# Side-chain replacements in a nanobody against a bacterial DUF7662 protein

The target is a bacterial DUF7662 domain-containing protein, or possibly one domain of it.

Target sequence: MSKYDPLREWLANAPVHSGEETLSFSQIEILLGFSLPASATHHRAWWANPSSDGYHPYAQSWLVAGWQVDTVDQSQQWVRFRRRKKTQ

The site is largely helical, with some strand and loop residues, and mixes hydrophobic and polar side chains. The binder is a 126-residue nanobody, numbered sequentially rather than by an antibody scheme.

Starting binder: QVQLQESGGGLVQAGGSLRLSCAASGSSITRLLTGWYRQAPGKEREFVAGILGSRLIEYADSVKGRFTISRDNAKNTVYLQMNSLKPEDTAVYYCAVLELSDVKDGGFRPEDFDYWGQGTQVTVSS

Predicted complex (target, then binder):
């Protein structure tokens, strides 16, 4: 159980025709019930989509749901997710 | 285009209990901020309780410890269990929903909600 599970659930329950989902950092904090760490605002790597680069428990929330970060804007404080493409 | 159907209201004696239901269609309740509001005659609509997902739950101070908000994802329904009812709880109770992506300031203000139910009357006699 991760404290980021509410984001995983939100993305997992997206309508099947939705190919992208955008949330502000404040909307994510509402969903999670706690504030994002300072690294989410100040370090672009916090939003990275790692597959083999180490431990990123927050990234598990979107990657396990089948989504990836497409774009992040730390100054305007929003992130856009897109569904991950599958290998043929 | 979410549609909401409230039920469970009625007449109950002080100290009694009622369970209100808000059945949603058109979107999953797991993606909605759901609020219960109430309005007594001559008063403004006031926040009672709210839920988003399994972890964001808030109550108005006047109902803490007496009311419990919950959800049943399989039935796409949010519940308000109302215990230890008082005459002051007499009002029309409304459910309302807002998509998370439309939330601006994180508050439960009535003017922020896009979809409202028809209301169900709760009357608590002394």
């Amino acid at each position: 159980m991760s404290k980021y599970d509410p984001l995983r659930e939100w993305l997992a329950n997206a309508p099947v025709h939705s190919g992208e989902e955008t949330l502000s950092f404040s909307q994510i904090e509402i969903l999670l019930g706690f504030s994002l760490p300072a690294s989410a605002t100040h370090h672009r790597a916090w939003w990275a989509n790692p597959s083999s680069d180490g431990y990123h428990p927050y990234a598990q929330s979107w990657l396990v749901a089948g989504w990836q970060v497409d774009t992040v804007d730390q100054s305007q404080q929003w992130v856009r997710f897109r569904r991950r493409k599958k290998t043929q | 285009q979410v549609q909401l159907q409230e039920s469970g209201g009625g007449l109950v004696q002080a100290g009694g209990s009622l369970r209100l239901s808000c059945a949603a269609s058109g979107s999953s309740i797991t993606r909605l901020l759901t609020g219960w509001y109430r309005q007594a005659p001559g008063k403004e609509r006031e926040f009672v309780a709210g839920i988003l997902g399994s972890r964001l739950i808030e109550y108005a101070d006047s109902v803490k410890g007496r009311f419990t908000i919950s959800r049943d994802n399989a039935k796409n329904t949010v519940y308000l269990q109302m215990n230890s009812l008082k005459p002051e709880d007499t009002a029309v109770y409304y459910c309302a929903v807002l998509e998370l992506s439309d939330v601006k300031d994180g508050g439960f203000r009535p003017e922020d909600f896009d979809y409202w139910g028809q209301g169900t009357q709760v009357t608590v006699s002394s």

At the start, the binder's CDR1 loop lies by target Trp10 and Asn13, CDR2 by target Pro6, Ile30 and Leu31, and CDR3 around target Gln27. Every structure here, and every gain, loss or tie, is a computed estimate rather than a measurement. Each step modifies the running best and is compared with it.

## Step 1: Arg55 to Tyr, Ser101 to Gly

Q: Would Arg55 to Tyr with Ser101 to Gly leave the binder binding any differently from the starting design?

A: Yes, far more weakly in the prediction, so neither is kept. Binder Arg55 hydrogen-bonds to the backbone of target Ser2 and Lys3 and rests against Pro6, while the backbone of binder Ser101 bonds to target Gln27. The variant cannot be placed reliably on the target. Tyrosine may fail to reproduce arginine's bonds, and glycine may loosen CDR3.

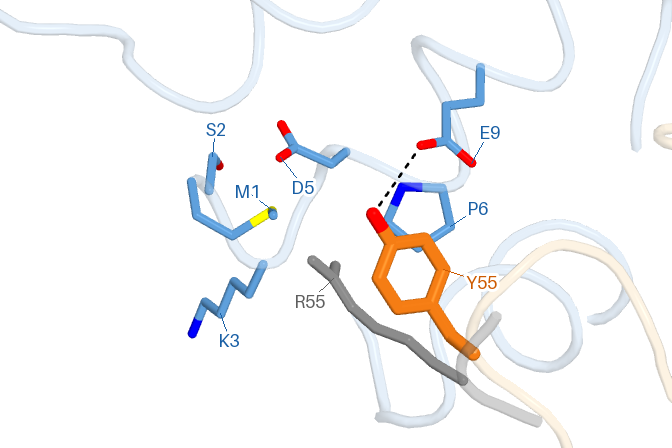
Arg55 to Tyr, with the old side chain gray, the new one orange, and target residues including Ser2, Lys3 and Pro6 blue. Each close-up shows one of several predicted models, with close polar atoms joined by dashes; the description keeps to bonds found in a majority of the models.

## Step 2: Asp102 to Gln

Q: Is Asp102 to Gln positive, negative or null for predicted affinity?

A: Null, most likely, and Asp102 stays. Either side chain only grazes target Gln27, which suggests that the negative charge at this CDR3 position contributes little.

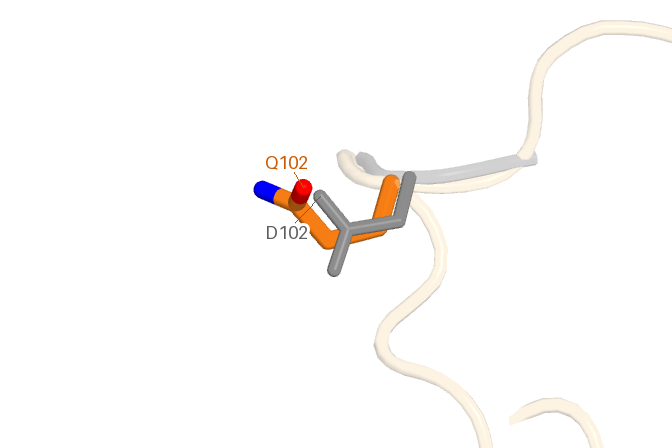
Asp102 to Gln, with no target residue near enough to draw.

## Step 3: Thr30 to Tyr, Arg31 to Phe, Leu52 to Tyr

Q: Is the interaction likely to be reinforced by Thr30 to Tyr, Arg31 to Phe and Leu52 to Tyr?

A: No, it is predicted to be severely undermined, and the set is dropped. Binder Thr30 hydrogen-bonds to target Asn13, and binder Leu52 lies against target Ile30 and Leu31. Binder Arg31 forms a salt bridge with target Glu21, bonds to the Trp10 backbone, and lies along Trp10, Asn13 and Ala14. Phenylalanine cannot supply those polar contacts, a plausible cause, though the variant gives no dependable complex to inspect.

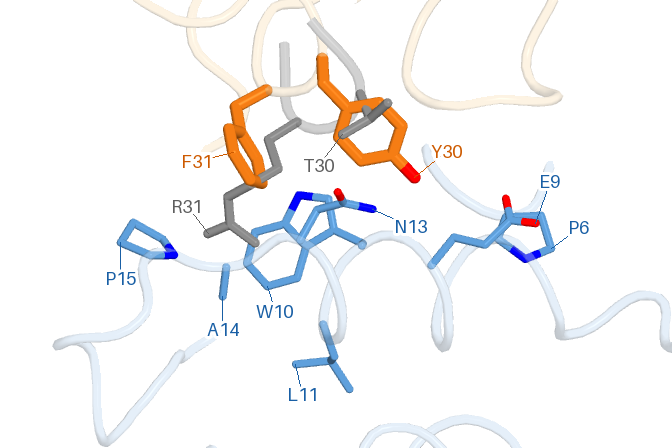
Arg31 to Phe and Thr30 to Tyr, near target Trp10, Asn13 and Ala14.

## Step 4: Arg31 to Ile, Arg55 to His

Q: Would ordering Arg31 to Ile with Arg55 to His give me a better binder than I have now?

A: No, a much worse one is expected, so both arginines stay. No clear binding arrangement emerges. Isoleucine cannot pair with target Glu21 as arginine does, and histidine may be too short to reach the backbone of target Ser2 and Lys3. Either loss could be responsible.

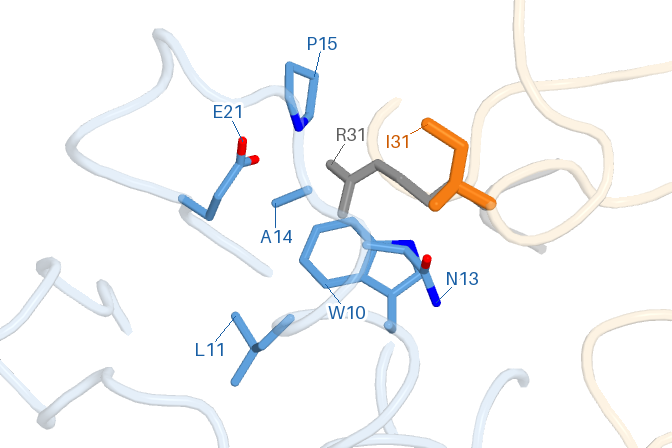
Arg31 to Ile, near target Trp10, Asn13 and Glu21.

## Step 5: Arg31 to Ser, Leu52 to Arg, Ser101 to Gly

Q: Do Arg31 to Ser, Leu52 to Arg and Ser101 to Gly leave affinity intact?

A: No, predicted affinity drops steeply, and the starting design stands. With the variant's placement uncertain, the old contacts are the only guide. Serine gives up the salt bridge to target Glu21, and arginine brings charge to the hydrophobic target residues Ile30 and Leu31. Glycine may also unsettle the backbone that bonds to target Gln27.

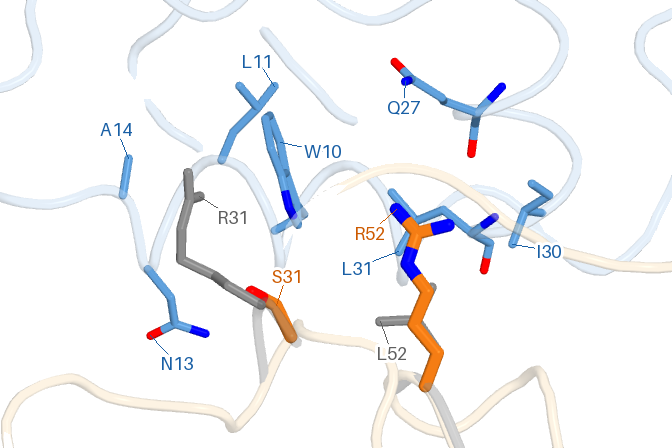
Arg31 to Ser and Leu52 to Arg, laid onto the earlier pose near target Trp10, Asn13, Ile30 and Leu31.

## Step 6: Arg55 to Lys, Leu100 to Met, Gly106 to Phe

Q: I'm considering Arg55 to Lys, Leu100 to Met and Gly106 to Phe. Does this variant bind better or worse than the running best?

A: Worse; computed binding drops, and nothing is adopted. Binder Lys55 still meets target Pro6 but lacks arginine's hydrogen bonds. Binder Met100 keeps leucine's contacts with target Trp10, Gln27 and Leu31, but trades Leu23 for Ile30. Binder Phe106 newly reaches target Ile30, and binder Leu56 gains target Gly33. The added packing apparently does not repay the losses.

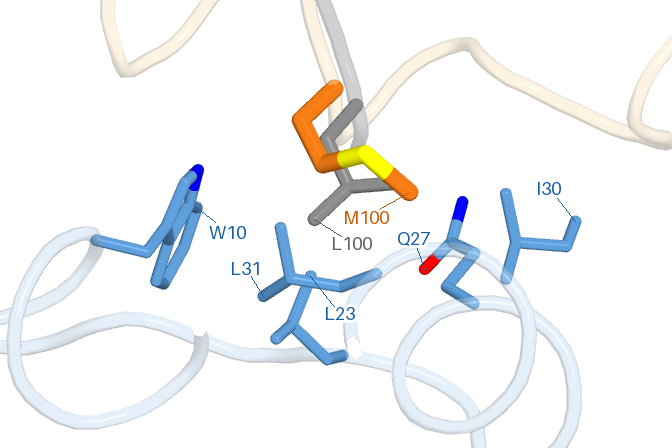
Leu100 to Met, among target Trp10, Leu23, Gln27, Ile30 and Leu31.

## Step 7: Leu52 to Tyr

Q: Would Leu52 to Tyr leave the binder binding any differently from the running best?

A: Yes, more strongly in the prediction, and it becomes the running best. Local contacts do not explain this, since leucine sits against target Ile30 and Leu31 whereas tyrosine only brushes Ile30. Elsewhere, binder Ser28, Ser54 and Leu100 gain contact with target Asn13, Pro6 and Ile30 respectively, so the nanobody may settle more favorably. This replacement alone evidently does not account for step 3.

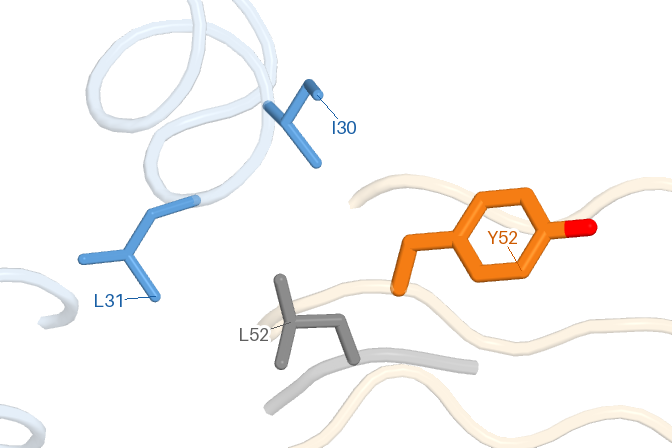
Leu52 to Tyr, beside target Ile30 and Leu31.

## Step 8: Arg55 to Tyr, Leu100 to Gly

Q: Is Arg55 to Tyr with Leu100 to Gly positive, negative or null for predicted affinity?

A: Strongly negative, most likely, and both are discarded. Binder Arg55 now only skims the target, but binder Leu100 nestles among target Trp10, Leu23, Gln27, Ile30 and Leu31. Glycine would leave that largely hydrophobic patch unfilled, which may be why no convincing complex forms, although the two effects are not separated.

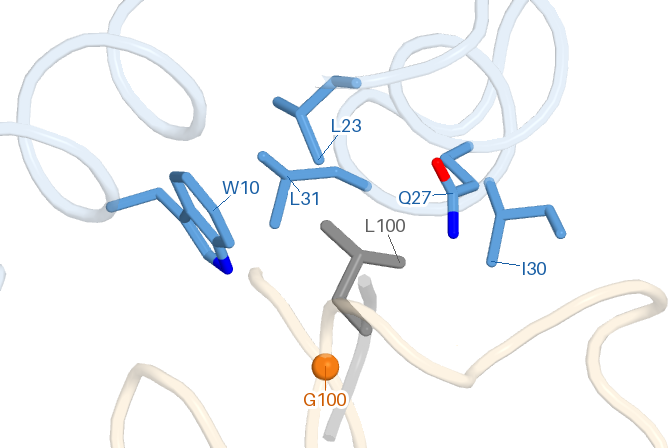
Leu100 to Gly, among target Trp10, Leu23, Gln27, Ile30 and Leu31.

## Step 9: Ser28 to Ile, Tyr52 to Arg, Arg55 to Glu

Q: Is the interaction likely to be reinforced by Ser28 to Ile, Tyr52 to Arg and Arg55 to Glu?

A: No, the modelled interaction is undermined, and the running best holds. Binder Arg52 gains packing and a hydrogen bond to the backbone at target Ile30. However, binder Ile28 touches target Asn13 less than serine does, and binder Glu55 makes no lasting contact. Binder Ser54 also leaves target Pro6, and binder Asp105 loses a hydrogen bond to target Ser26. These scattered losses seem to outweigh the gain.

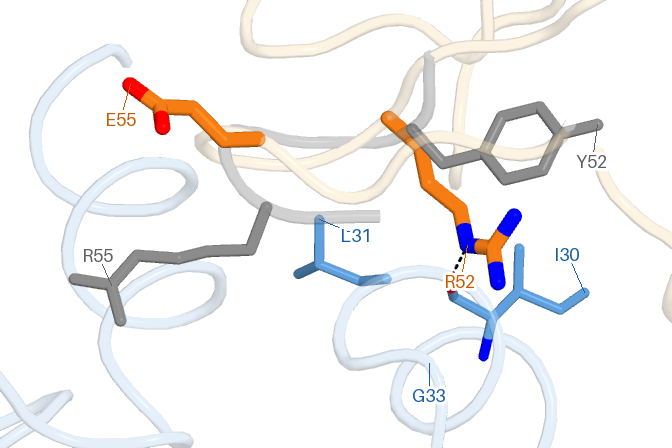
Arg55 to Glu and Tyr52 to Arg, with the old binder laid onto the new pose near target Ile30, Leu31 and Gly33.

## Step 10: Gly53 to Ser, Ser54 to Arg

Q: Would ordering Gly53 to Ser with Ser54 to Arg give me a better binder than I have now?

A: Yes, a better binder is predicted, and both are carried forward. Where glycine hardly reaches target Leu31, binder Ser53 presses against it and hydrogen-bonds to the backbone of target Ile30. Binder Arg54 keeps the contact with target Pro6 and adds a salt bridge to Glu9, though it nears the like charge of target Arg8. Binder Ser28 gains a hydrogen bond to target Asn13, while binder Thr30 leaves target Glu9. The new polar contacts probably help, but neither replacement can be credited alone.

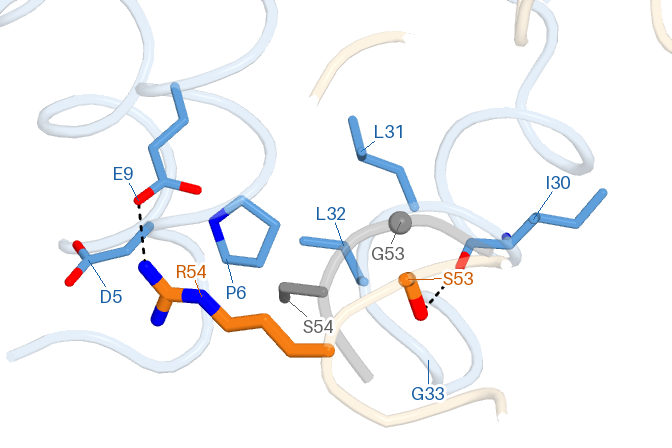
Gly53 to Ser and Ser54 to Arg, near target Pro6, Glu9, Ile30 and Leu31.

## Step 11: Ser101 to Asn

Q: Does Ser101 to Asn leave affinity intact?

A: Yes, predicted affinity is intact but no higher, so serine stays. Asparagine adds contact with target Trp10 to no evident benefit. The hydrogen bond to target Gln27 persists, presumably because it comes from the binder's backbone.

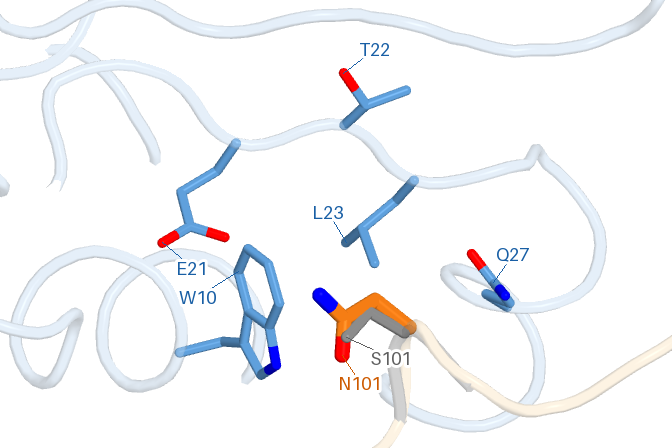
Ser101 to Asn, near target Trp10, Leu23 and Gln27.

## Step 12: Asp102 to Asn

Q: I'm deciding whether to order Asp102 to Asn. Does it bind better or worse than the running best?

A: Neither; computed binding is about the same, and the running best is unchanged. Asparagine removes the charge while keeping a similar shape, and contact with target Gln27 remains marginal.

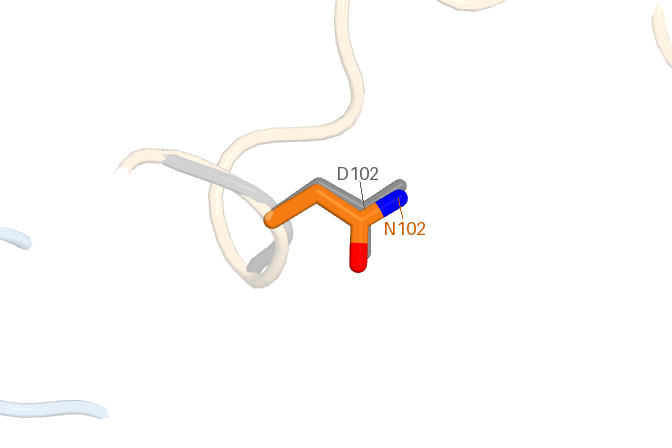
Asp102 to Asn, with no target residue within drawing range.

## Step 13: Arg54 to Gln, Leu100 to Lys

Q: Would Arg54 to Gln with Leu100 to Lys leave the binder binding any differently?

A: Yes, much more weakly as modelled, and neither is retained. The variant finds no trustworthy position on the target. Neutral glutamine cannot keep the salt bridge to target Glu9, and lysine would put a charge where leucine meets target Trp10, Leu23 and Leu31. Burying an unpaired charge is usually costly, so both replacements may contribute.

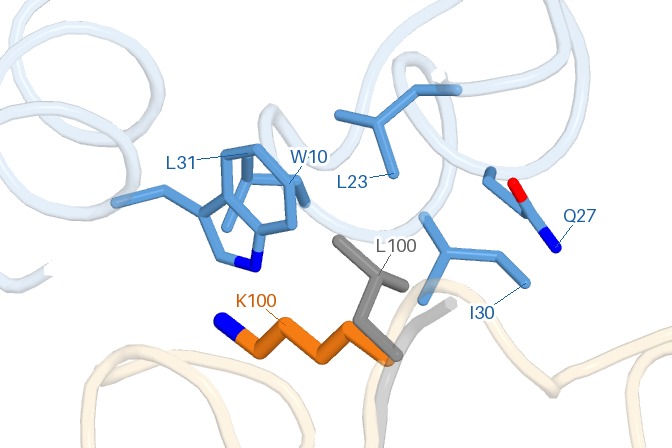
Leu100 to Lys, laid onto the earlier pose among target Trp10, Leu23, Gln27, Ile30 and Leu31.

## Step 14: Thr30 to Val, Ser101 to Thr, Asp102 to Asn

Q: Are Thr30 to Val, Ser101 to Thr and Asp102 to Asn together positive, negative or null for predicted affinity?

A: Positive, most likely, and all three join the running best. Binder Val30 exchanges threonine's hydrogen bond to target Asn13 for packing against Glu9 and Asn13, and binder Ser28 loses its bond to Asn13 too. Binder Thr101 keeps the backbone bond to target Gln27 and reaches Trp10, while binder Asn102 remains peripheral. Since Asp102 to Asn alone is neutral, the gain probably involves valine, threonine or both, each offering a new methyl group for packing.

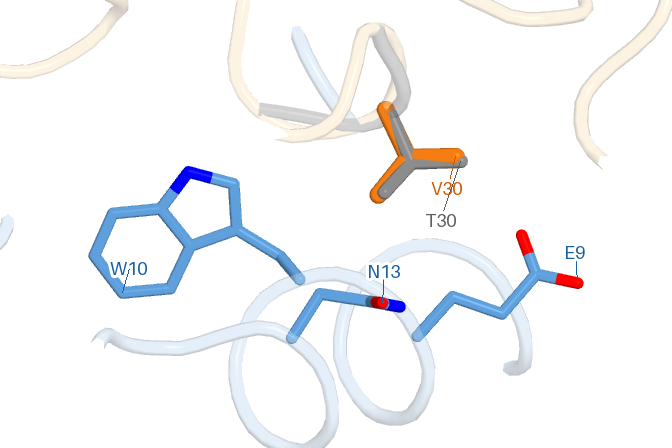
Thr30 to Val, beside target Glu9, Trp10 and Asn13.

## Step 15: Ser28 to Thr, Phe108 to Tyr

Q: Is the interaction likely to be reinforced by Ser28 to Thr with Phe108 to Tyr?

A: No, it is expected to be undermined, and the pair is set aside. Binder Thr28 meets target Asn13 as serine does, and binder Tyr108 just brushes target Ile30, where phenylalanine has no stable contact. Binder Ser53 loses its bond to the backbone of target Ile30, which may cost more than binder Arg54 gains from a new salt bridge to target Asp5.

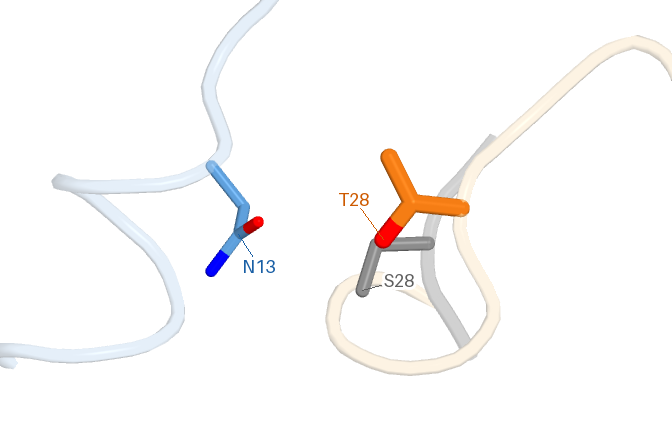
Ser28 to Thr, beside target Asn13.

## Step 16: Asp105 to Ser

Q: Would ordering Asp105 to Ser give me a better binder than I have now?

A: No, an equivalent binder is predicted, and Asp105 stays. Aspartate here only grazes target Ser26, and serine makes no persistent contact, so there seems little to lose.

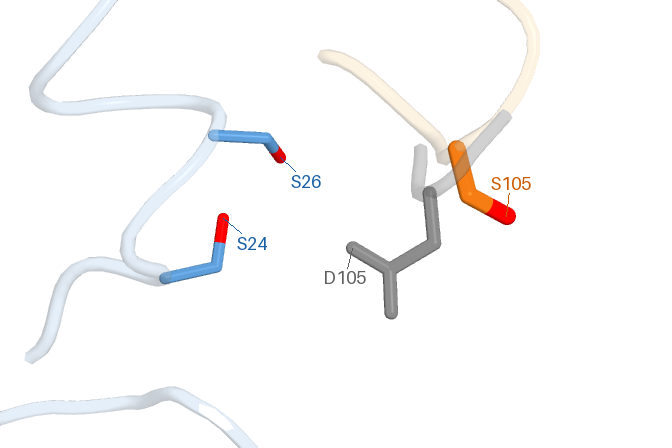
Asp105 to Ser, near target Ser24 and Ser26.

## The resulting design

The overall best comes from step 14 and is predicted to bind far better than the start. It carries Thr30 to Val, Leu52 to Tyr, Gly53 to Ser, Ser54 to Arg, Ser101 to Thr and Asp102 to Asn.

Final binder: QVQLQESGGGLVQAGGSLRLSCAASGSSIVRLLTGWYRQAPGKEREFVAGIYSRRLIEYADSVKGRFTISRDNAKNTVYLQMNSLKPEDTAVYYCAVLELTNVKDGGFRPEDFDYWGQGTQVTVSS

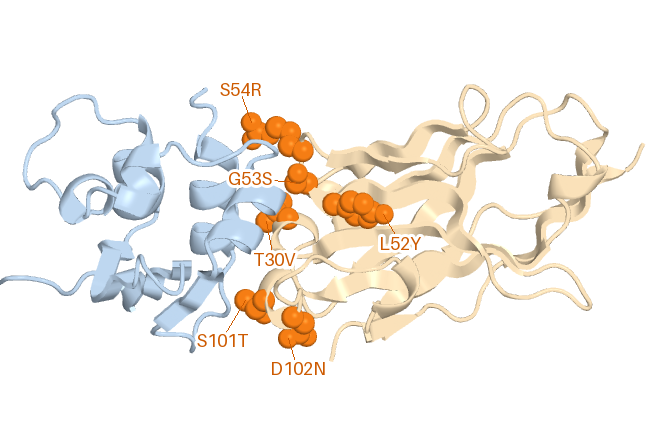
The final complex, with the target pale blue, the binder pale orange, and side chains that differ from the start as orange spheres.

## What this target wants from a binder

The predictions favor two apparent anchors: a long, positive Arg31 that lies along target Trp10 and pairs with Glu21, and a hydrophobic Leu100 among target Trp10, Leu23, Ile30 and Leu31. Every variant replacing either fares worse, though always alongside other replacements.

Around these, they favor compact binder residues Ser28 and Val30 at target Asn13. In CDR2 they favor an aromatic Tyr52, a small polar Ser53 bonding to the backbone of target Ile30, and Arg54 against target Pro6, although its salt bridge to Glu9 is not among the final contacts. Binder Leu56 and Val103 cover target Ile30, and the backbone of binder positions 100, 101 and 103 holds target Gln27. Binder positions 101, 102 and 105 tolerate the polar replacements tried.

The predictions argue against removing the charge at binder position 31, putting glycine or lysine at 100 and, less certainly, putting glycine at 101 or replacing Arg55. They also disfavor several variants that add a contact at the cost of an existing hydrogen bond to the target's backbone.